Client: My target is a pterin-binding domain-containing protein, with this sequence: MVTKALFVRLEAKPGKEQEVEDFLMGGLPLVEQEPATIAWFGLKIAPSVYGIFDAFPDDAGRKAHLSGKVAEALMAKAPELFAHSPEIMNIDVLAAKLPS

My starting nanobody, numbered sequentially along the chain, is: QVQLVESGGGSVQAGGSLRLSCAASGRKVYALEIAWFRQAPGKERENVAVIRAFEESTYYAESVKGRFTISRDNAKNTVYLQMNSLKPEDTAVYYCAARELSNFLSLRPEDYEYWGQGTQVTVSS

Here is the predicted structure of the unmutated complex.
């Protein structure tokens, strides 16, 4: 059951698109170490535009993710990979369907 | 639990500069929205500057725009307020405050959950 989520919008610098995609795919092993991150998606939205969507049981889980290794790696890579600072949206989940 | 400790206050002549520090513990500073507020004697706390969580986006009160710069050092888990071209009107107790990630900027002290003890800044003419 999830009640909290994040959406992160990421815009790659020109010529960094593959590196951003590699970064997102490489995020999966890190997030698998986060027991409170119930769902996590690396996303390609449009040319040079990417995202992360993830979901948590509660605010404590979301806070843990924001202080975790994925967030740390994102902040470390941001000056190199992204045209702008990551844009992060704090989300309350009103309805969800997850695998049983 | 989040703790904030300010430092760097003091006395300076008008036109001078000071750099305030806000050292955070208990949470990564980039994961919080951090703001500087100030309170002059007999006045209400007012926002001076904000740096958004994870983003490099900043906000400045009109009275300090172009003179003050808020910044974040993730390695030291510290937020700074560089104050240049100081005026006697900048004399106040300066507070570092933090709140959880939010979709919207807030300039209101009541929206900030964590507070430092304050540091005095005195600008003599």
């Amino acid at each position: 059951m999830v009640t909290k989520a994040l959406f992160v919008r990421l815009e790659a610098k020109p010529g960094k698109e593959q590196e951003v995609e590699d970064f997102l795919m490489g995020g999966l092993p890190l997030v698998e170490q986060e027991p409170a991150t119930i769902a996590w998606f690396g996303l390609k939205i449009a040319p040079s535009v990417y995202g992360i969507f993830d979901a948590f049981p509660d605010d404590a889980g979301r806070k843990a993710h924001l202080s975790g290794k994925v967030a740390e790696a994102l902040m470390a890579k941001a000056p190199e990979l992204f045209a702008h600072s990551p844009e992060i949206m704090n989300i309350d989940v009103l309805a969800a369907k997850l695998p049983s | 639990q989040v703790q904030l400790v300010e430092s760097g206050g003091g006395s300076v002549q008008a036109g001078g500069s000071l750099r305030l520090s806000c050292a955070a513990s208990g949470r990564k500073v980039y994961a919080l929205e951090i703001a500087w507020f100030r309170q002059a004697p007999g006045k209400e706390r007012e926002n001076v500057a904000v740096i958004r969580a994870f983003e490099e986006s900043t906000y400045y009160a009109e009275s300090v725009k172009g003179r003050f710069t808020i910044s974040r050092d993730n390695a030291k888990n510290t937020v700074y307020l560089q104050m240049n071209s100081l005026k006697p009107e900048d004399t106040a107790v300066y507070y570092c405050a933090a709140r959880e990630l939010s979709n919207f900027l807030s300039l209101r002290p009541e929206d900030y959950e964590y507070w430092g003890q304050g540091t005095q800044v005195t600008v003599s003419s």

Consultant: All structures and binding effects here are computed predictions, not experimental findings.

Client: The first trial is F54→I in CDR2, where the binder's phenylalanine rests on target L66, M75 and I88. Which way does binding move?

Consultant: Neither way, by prediction, so F54 stays. Isoleucine keeps target M75 and I88 and trades L66 for P86. This greasy patch seems to accept either hydrophobic shape.

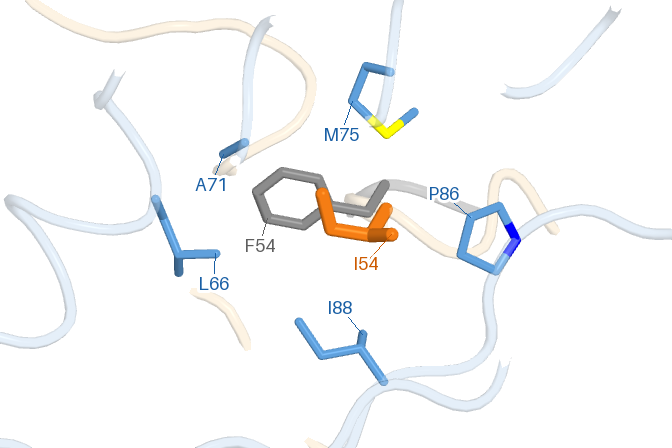
F54→I beside target L66, M75, P86 and I88, with the old side chain gray, the new one orange and target residues blue. Only one of the repeated predictions is pictured each time, with dashes for its possible hydrogen bonds; the text follows the consensus of the predictions, so the two can differ.

Client: E100 in CDR3 lies against target K63. Does E100→K bind more tightly or more loosely?

Consultant: Far more loosely, as modelled, and no reliable pose emerges. Putting a positive charge next to the target's lysine probably turns attraction into repulsion.

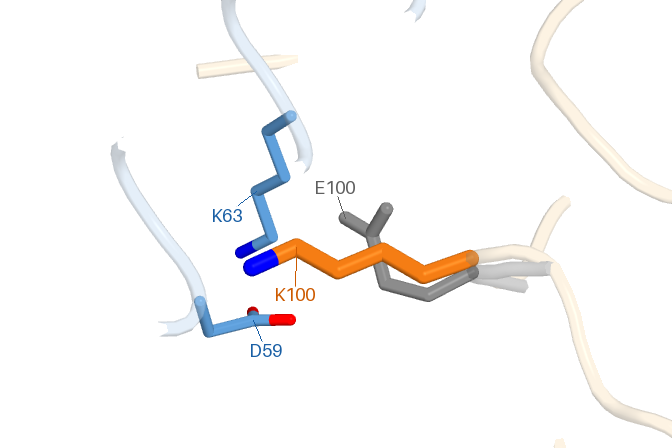
E100→K laid onto the earlier pose, near target D59 and K63.

Client: A31 in CDR1 grazes target L66, F54 covers the hydrophobic patch, and N103 in CDR3 touches target M89 and N90, hydrogen-bonding to the N90 backbone. Would A31→Y/F54→K/N103→H give me a better binder?

Consultant: No, a much worse one is predicted, with no dependable placement. Burying lysine among hydrophobic residues could be costly, but the blame can't be divided among these changes.

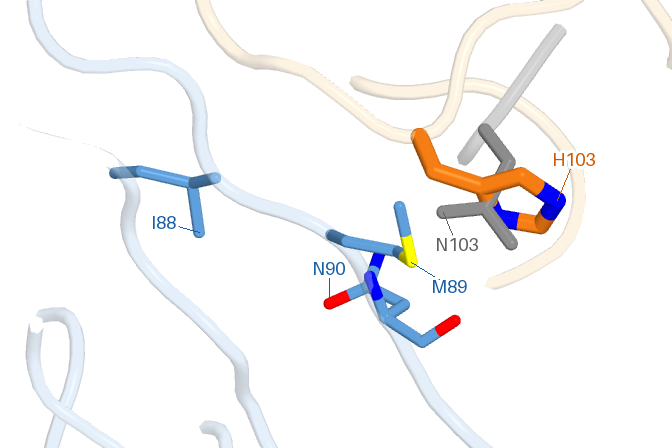
N103→H, one of this trial's changes, beside target I88, M89 and N90.

Client: K28 in CDR1 makes no lasting contact with the target. What affinity change is expected for K28→P?

Consultant: A predicted increase, making this the best design so far. Proline settles against target S67, and the binder's R27 gains a hydrogen bond to that serine. Proline restricts the backbone, so it may hold the loop in a useful shape.

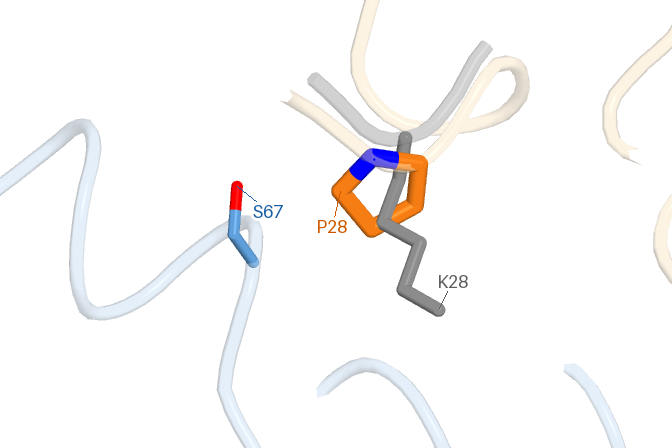
K28→P beside target S67.

Client: In that design, E100 forms a salt bridge with target K63. Is E100→W deleterious?

Consultant: Yes, severely, in the prediction, which finds no convincing pose. Tryptophan is bulky and uncharged, so it can't supply the salt bridge and may crowd the site.

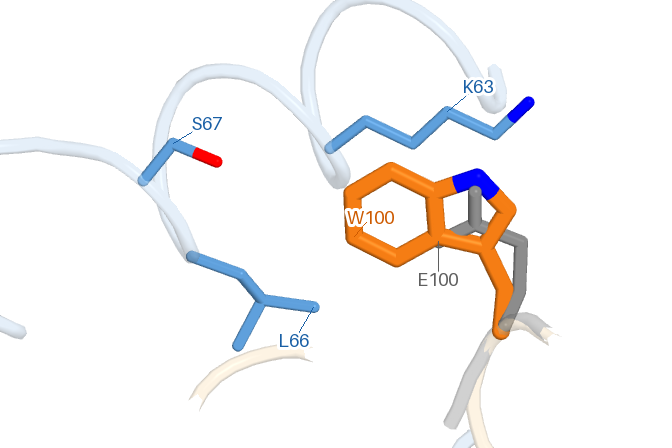
E100→W laid onto the earlier pose, near target K63, L66 and S67.

Client: S102 in CDR3 only brushes target N90. Does S102→N outperform the best design so far?

Consultant: No, predicted binding is on par, and serine stays. Asparagine makes the same marginal contact, which suggests this position contributes little.

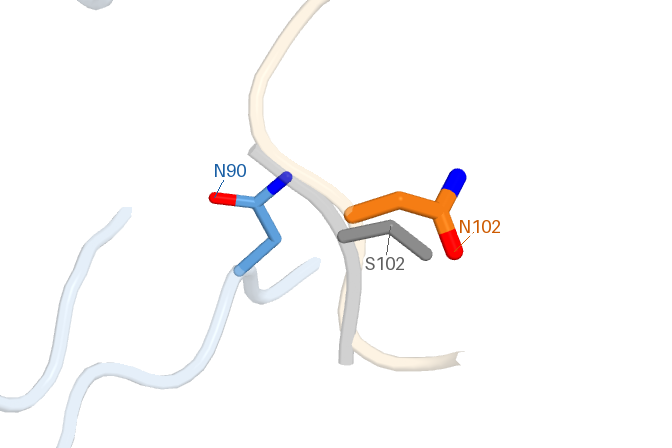
S102→N beside target N90.

Client: P28 sits on target S67, A31 now rests on L66, and N103 bonds to the N90 backbone. Which direction does binding take with P28→L/A31→M/N103→F?

Consultant: Sharply downward, by prediction, with no trustworthy pose. The loop loses its proline, alanine gives way to a longer side chain, and phenylalanine can't hydrogen-bond like asparagine. Any of these could be responsible.

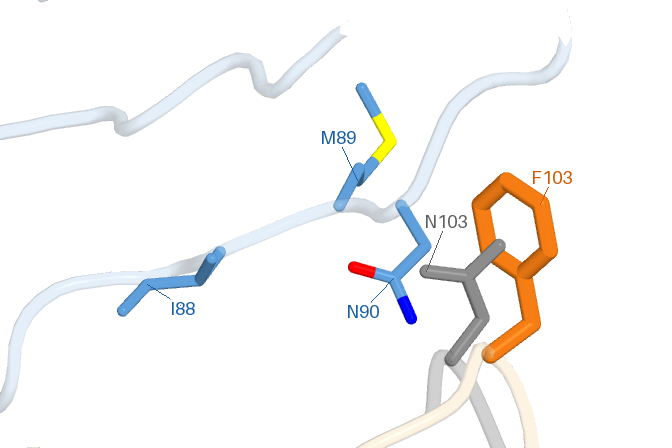
N103→F, one of this trial's changes, laid onto the earlier pose near target I88, M89 and N90.

Client: R27 in CDR1 leans on target K63 and hydrogen-bonds to S67. Is R27→K tighter or looser?

Consultant: Looser, as computed. Lysine scarcely reaches either residue, and the binder's L101 shifts from target I88 to L66. Positive charge alone seems insufficient, and arginine's longer reach and broad hydrogen-bonding tip probably matter.

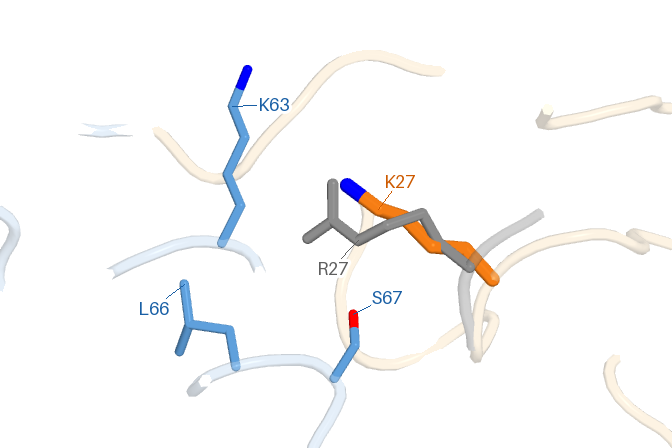
R27→K beside target K63, L66 and S67.

Client: N103 still touches target M89 and bonds to the N90 backbone. Would ordering N103→E get me a better binder?

Consultant: No, the prediction is far worse and gives no firm pose. Asparagine's amide can both donate and accept hydrogen bonds. Glutamate is longer, charged and only an acceptor, so it probably fits this target strand poorly.

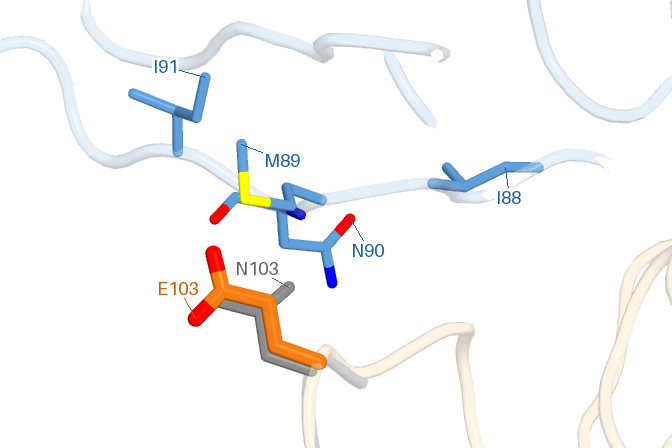
N103→E laid onto the earlier pose, near target M89, N90 and I91.

Client: What affinity change should I expect from N103→L, at that same contact with target M89 and N90?

Consultant: A large predicted decrease, again without a credible pose. Leucine is close to asparagine in size but has no polar tip, which points to the hydrogen bond as the essential feature.

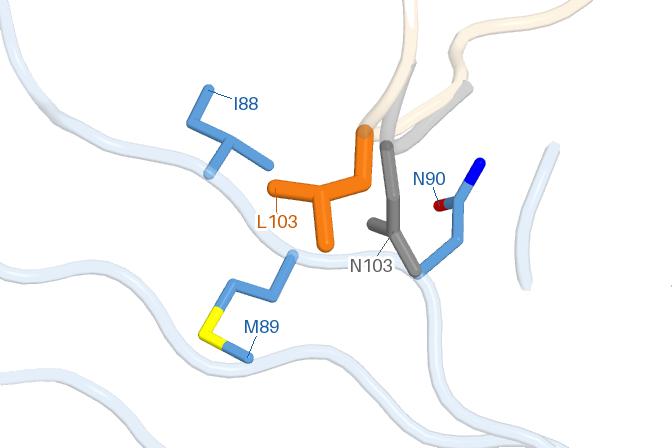
N103→L beside target I88, M89 and N90.

Client: Is E100→I harmful, given the glutamate's salt bridge with target K63?

Consultant: Yes, very harmful in the modelling, which leaves the placement uncertain. Isoleucine is much smaller than tryptophan, so bulk alone is an unlikely explanation. What lysine, tryptophan and isoleucine all lack is a negative charge.

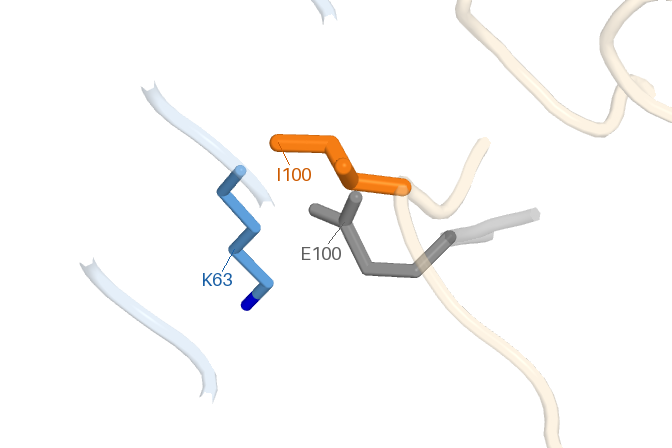
E100→I beside target K63.

Client: E55 in CDR2 skims target S85, P86, E87 and I88. Does E55→S beat the best design so far?

Consultant: It does, by prediction, and it is carried forward. Serine only lightly touches target S85, so new contacts don't explain the gain. Removing a long, negative side chain near target E87 may relieve repulsion or crowding.

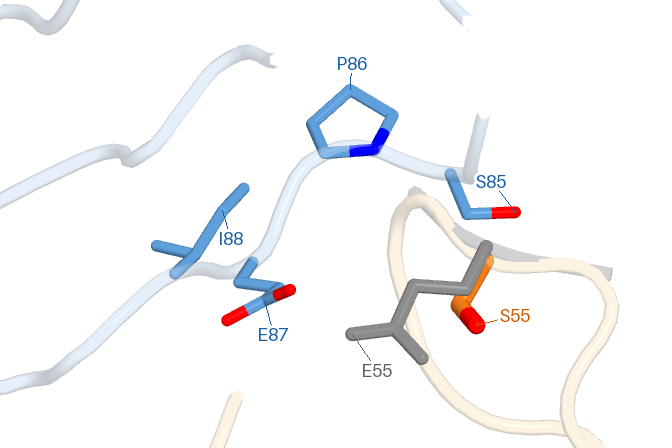
E55→S beside target S85, P86, E87 and I88.

Client: Y30 in CDR1 lies on target M75. Where does Y30→F take binding?

Consultant: Downward, as predicted, so tyrosine stays. Phenylalanine touches target A71 and E72 as well as M75, so lost packing doesn't account for it. The missing hydroxyl presumably matters, although it has no clear partner in this design.

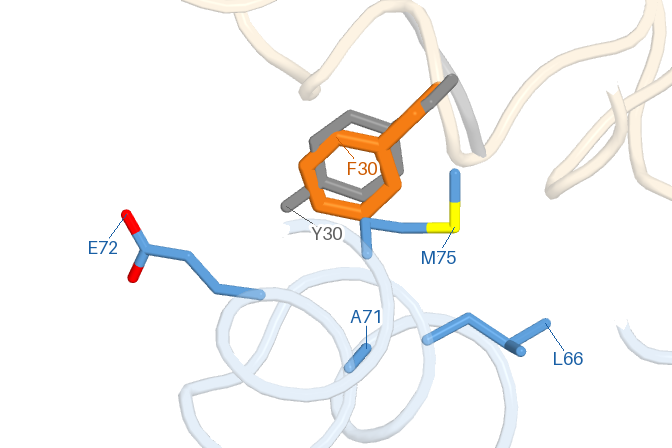
Y30→F beside target A71, E72 and M75.

Client: R27 hydrogen-bonds to target S67, F54 covers L66, A71, M75 and I88, and E100 pairs with K63. Does R27→Y/F54→I/E100→D bind more tightly or more loosely?

Consultant: More tightly, in the prediction, so this becomes the best design so far. Y27 lies on target K63 and S67 and hydrogen-bonds to the K63 backbone. I54 contacts target M75, P86 and I88. D100 keeps the salt bridge, though it sits near the like charge of target D59.

Elsewhere, the binder's Y30 gains contact with target A71 and hydrogen bonds to the L66 and E72 backbone. Binder E56 loses its backbone bond to target S85, and N103 leaves target M89. This trial alone can't credit any one change.

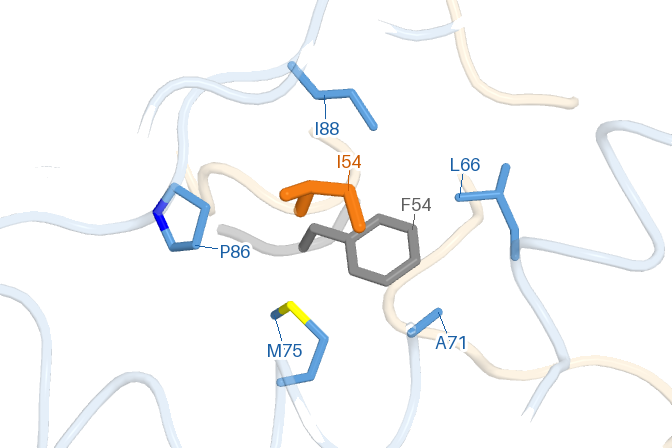
F54→I, one of this trial's changes, beside target L66, A71, M75, P86 and I88.

Client: With I54 on target M75, P86 and I88, would going back with I54→F give me a better binder?

Consultant: No, an equivalent one is predicted, and isoleucine stays. Phenylalanine regains target L66 and A71, and the binder's E56 recovers its bond to S85, while Y30 loses its new contacts. These may offset each other, and isoleucine seems unnecessary for the preceding gain.

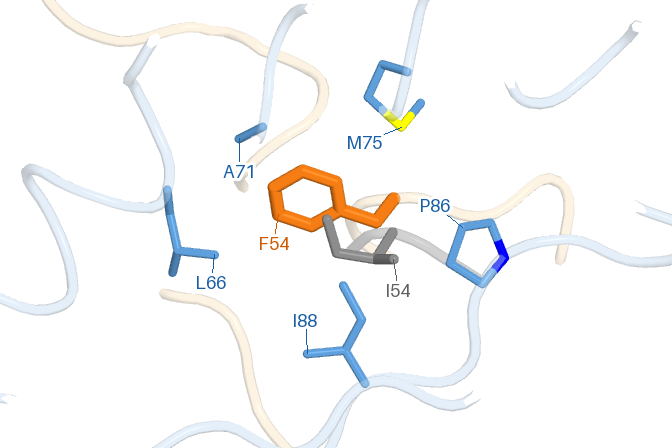
I54→F beside target L66, A71, M75, P86 and I88.

Client: I54 sits on the hydrophobic patch, and S55 now makes a backbone hydrogen bond with target S85. L101 in CDR3 touches target I88 and N90, with a backbone bond to N90. What affinity change is expected for I54→E/S55→N/L101→V?

Consultant: A steep predicted decrease, with no well-defined pose. A charge on the hydrophobic patch is a plausible cause, as in the trial containing F54→K. But the larger asparagine or shorter valine could also be at fault.

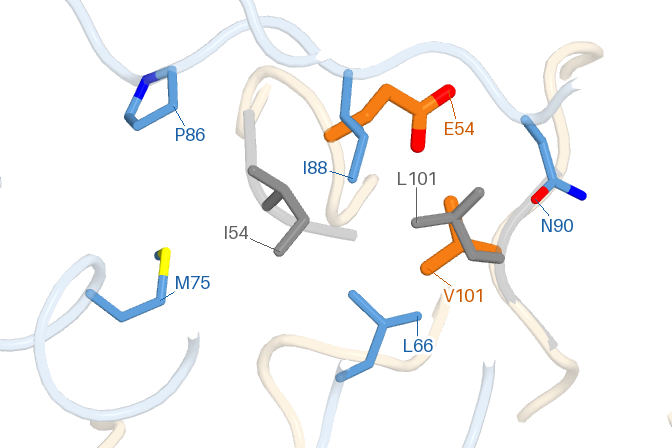
I54→E and L101→V laid onto the earlier pose, near target M75, P86, I88 and N90.

Client: Is S55→Y deleterious, where serine has that backbone bond with target S85?

Consultant: Yes, predicted binding weakens. Tyrosine rests on target E87, but the bond to S85 is gone. Taken with serine's advantage over glutamate, this suggests that a small residue lets the loop sit closer.

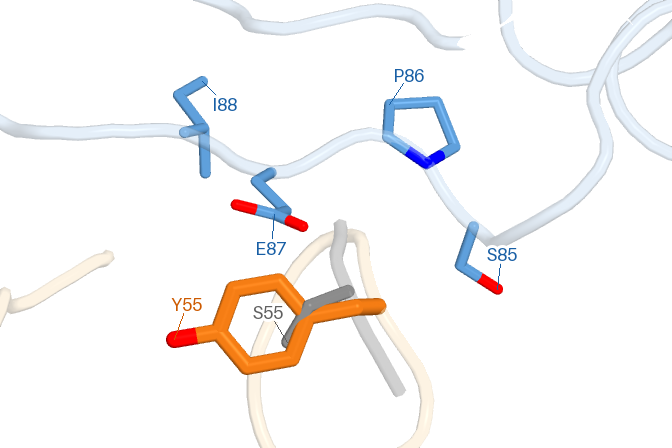
S55→Y beside target S85, P86, E87 and I88.

Client: Y27 lies on target K63 and S67 and bonds to the K63 backbone. Does the reversion Y27→R outperform the best design so far?

Consultant: No, it is predicted to underperform. Arginine still touches target K63, but brings a like charge close and loses the backbone bond and the S67 contact. The binder's Y30 also loses its added contacts, though that happens with I54→F at no net cost. Tyrosine at 27 therefore probably contributes to the combined gain.

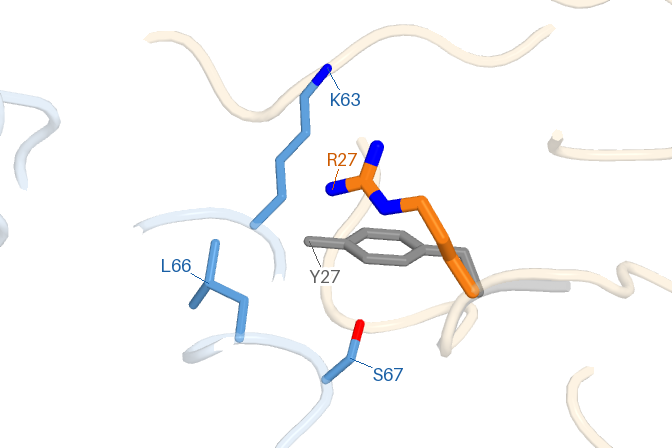
Y27→R beside target K63, L66 and S67.

Client: Which design is best overall?

Consultant: The one carrying R27→Y/K28→P/F54→I/E55→S/E100→D. It has a confidently modelled interface and is predicted to bind far better than the start. Its sequence is: QVQLVESGGGSVQAGGSLRLSCAASGYPVYALEIAWFRQAPGKERENVAVIRAISESTYYAESVKGRFTISRDNAKNTVYLQMNSLKPEDTAVYYCAARDLSNFLSLRPEDYEYWGQGTQVTVSS

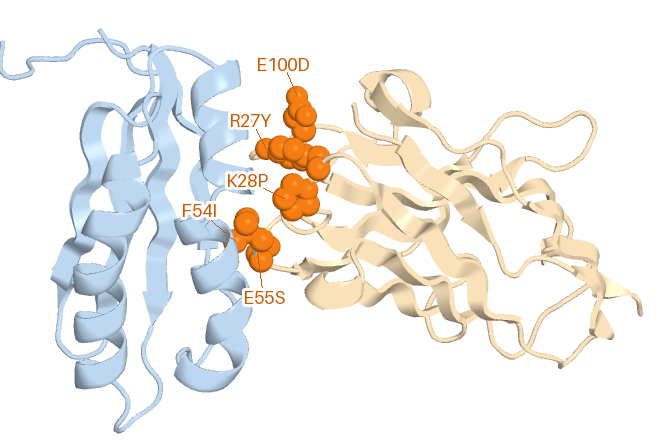
The final complex, with the target pale blue, the binder pale orange and side chains that differ from the start as orange spheres.

Client: What does this target want from a binder?

Consultant: In CDR3, the predictions favor an acidic residue at 100 facing target K63, and asparagine at 103 bonding to the target's N90 backbone. Aspartate and glutamate both serve at 100, though they are never compared in isolation. L101 also holds this target strand, but is never changed alone.

In CDR1, they favor tyrosine at 27 and proline at 28 against the target's K63–S67 stretch, and tyrosine at 30 over M75. In CDR2, they favor isoleucine or phenylalanine at 54 on target M75 and I88, and a small residue such as serine at 55 beside S85.

They weigh most heavily against losing the negative charge at 100 or the asparagine at 103. They also disfavor positive charge at 27, losing the hydroxyl at 30 and large side chains at 55. Charge at 54 looks risky, although that evidence comes only from combined changes.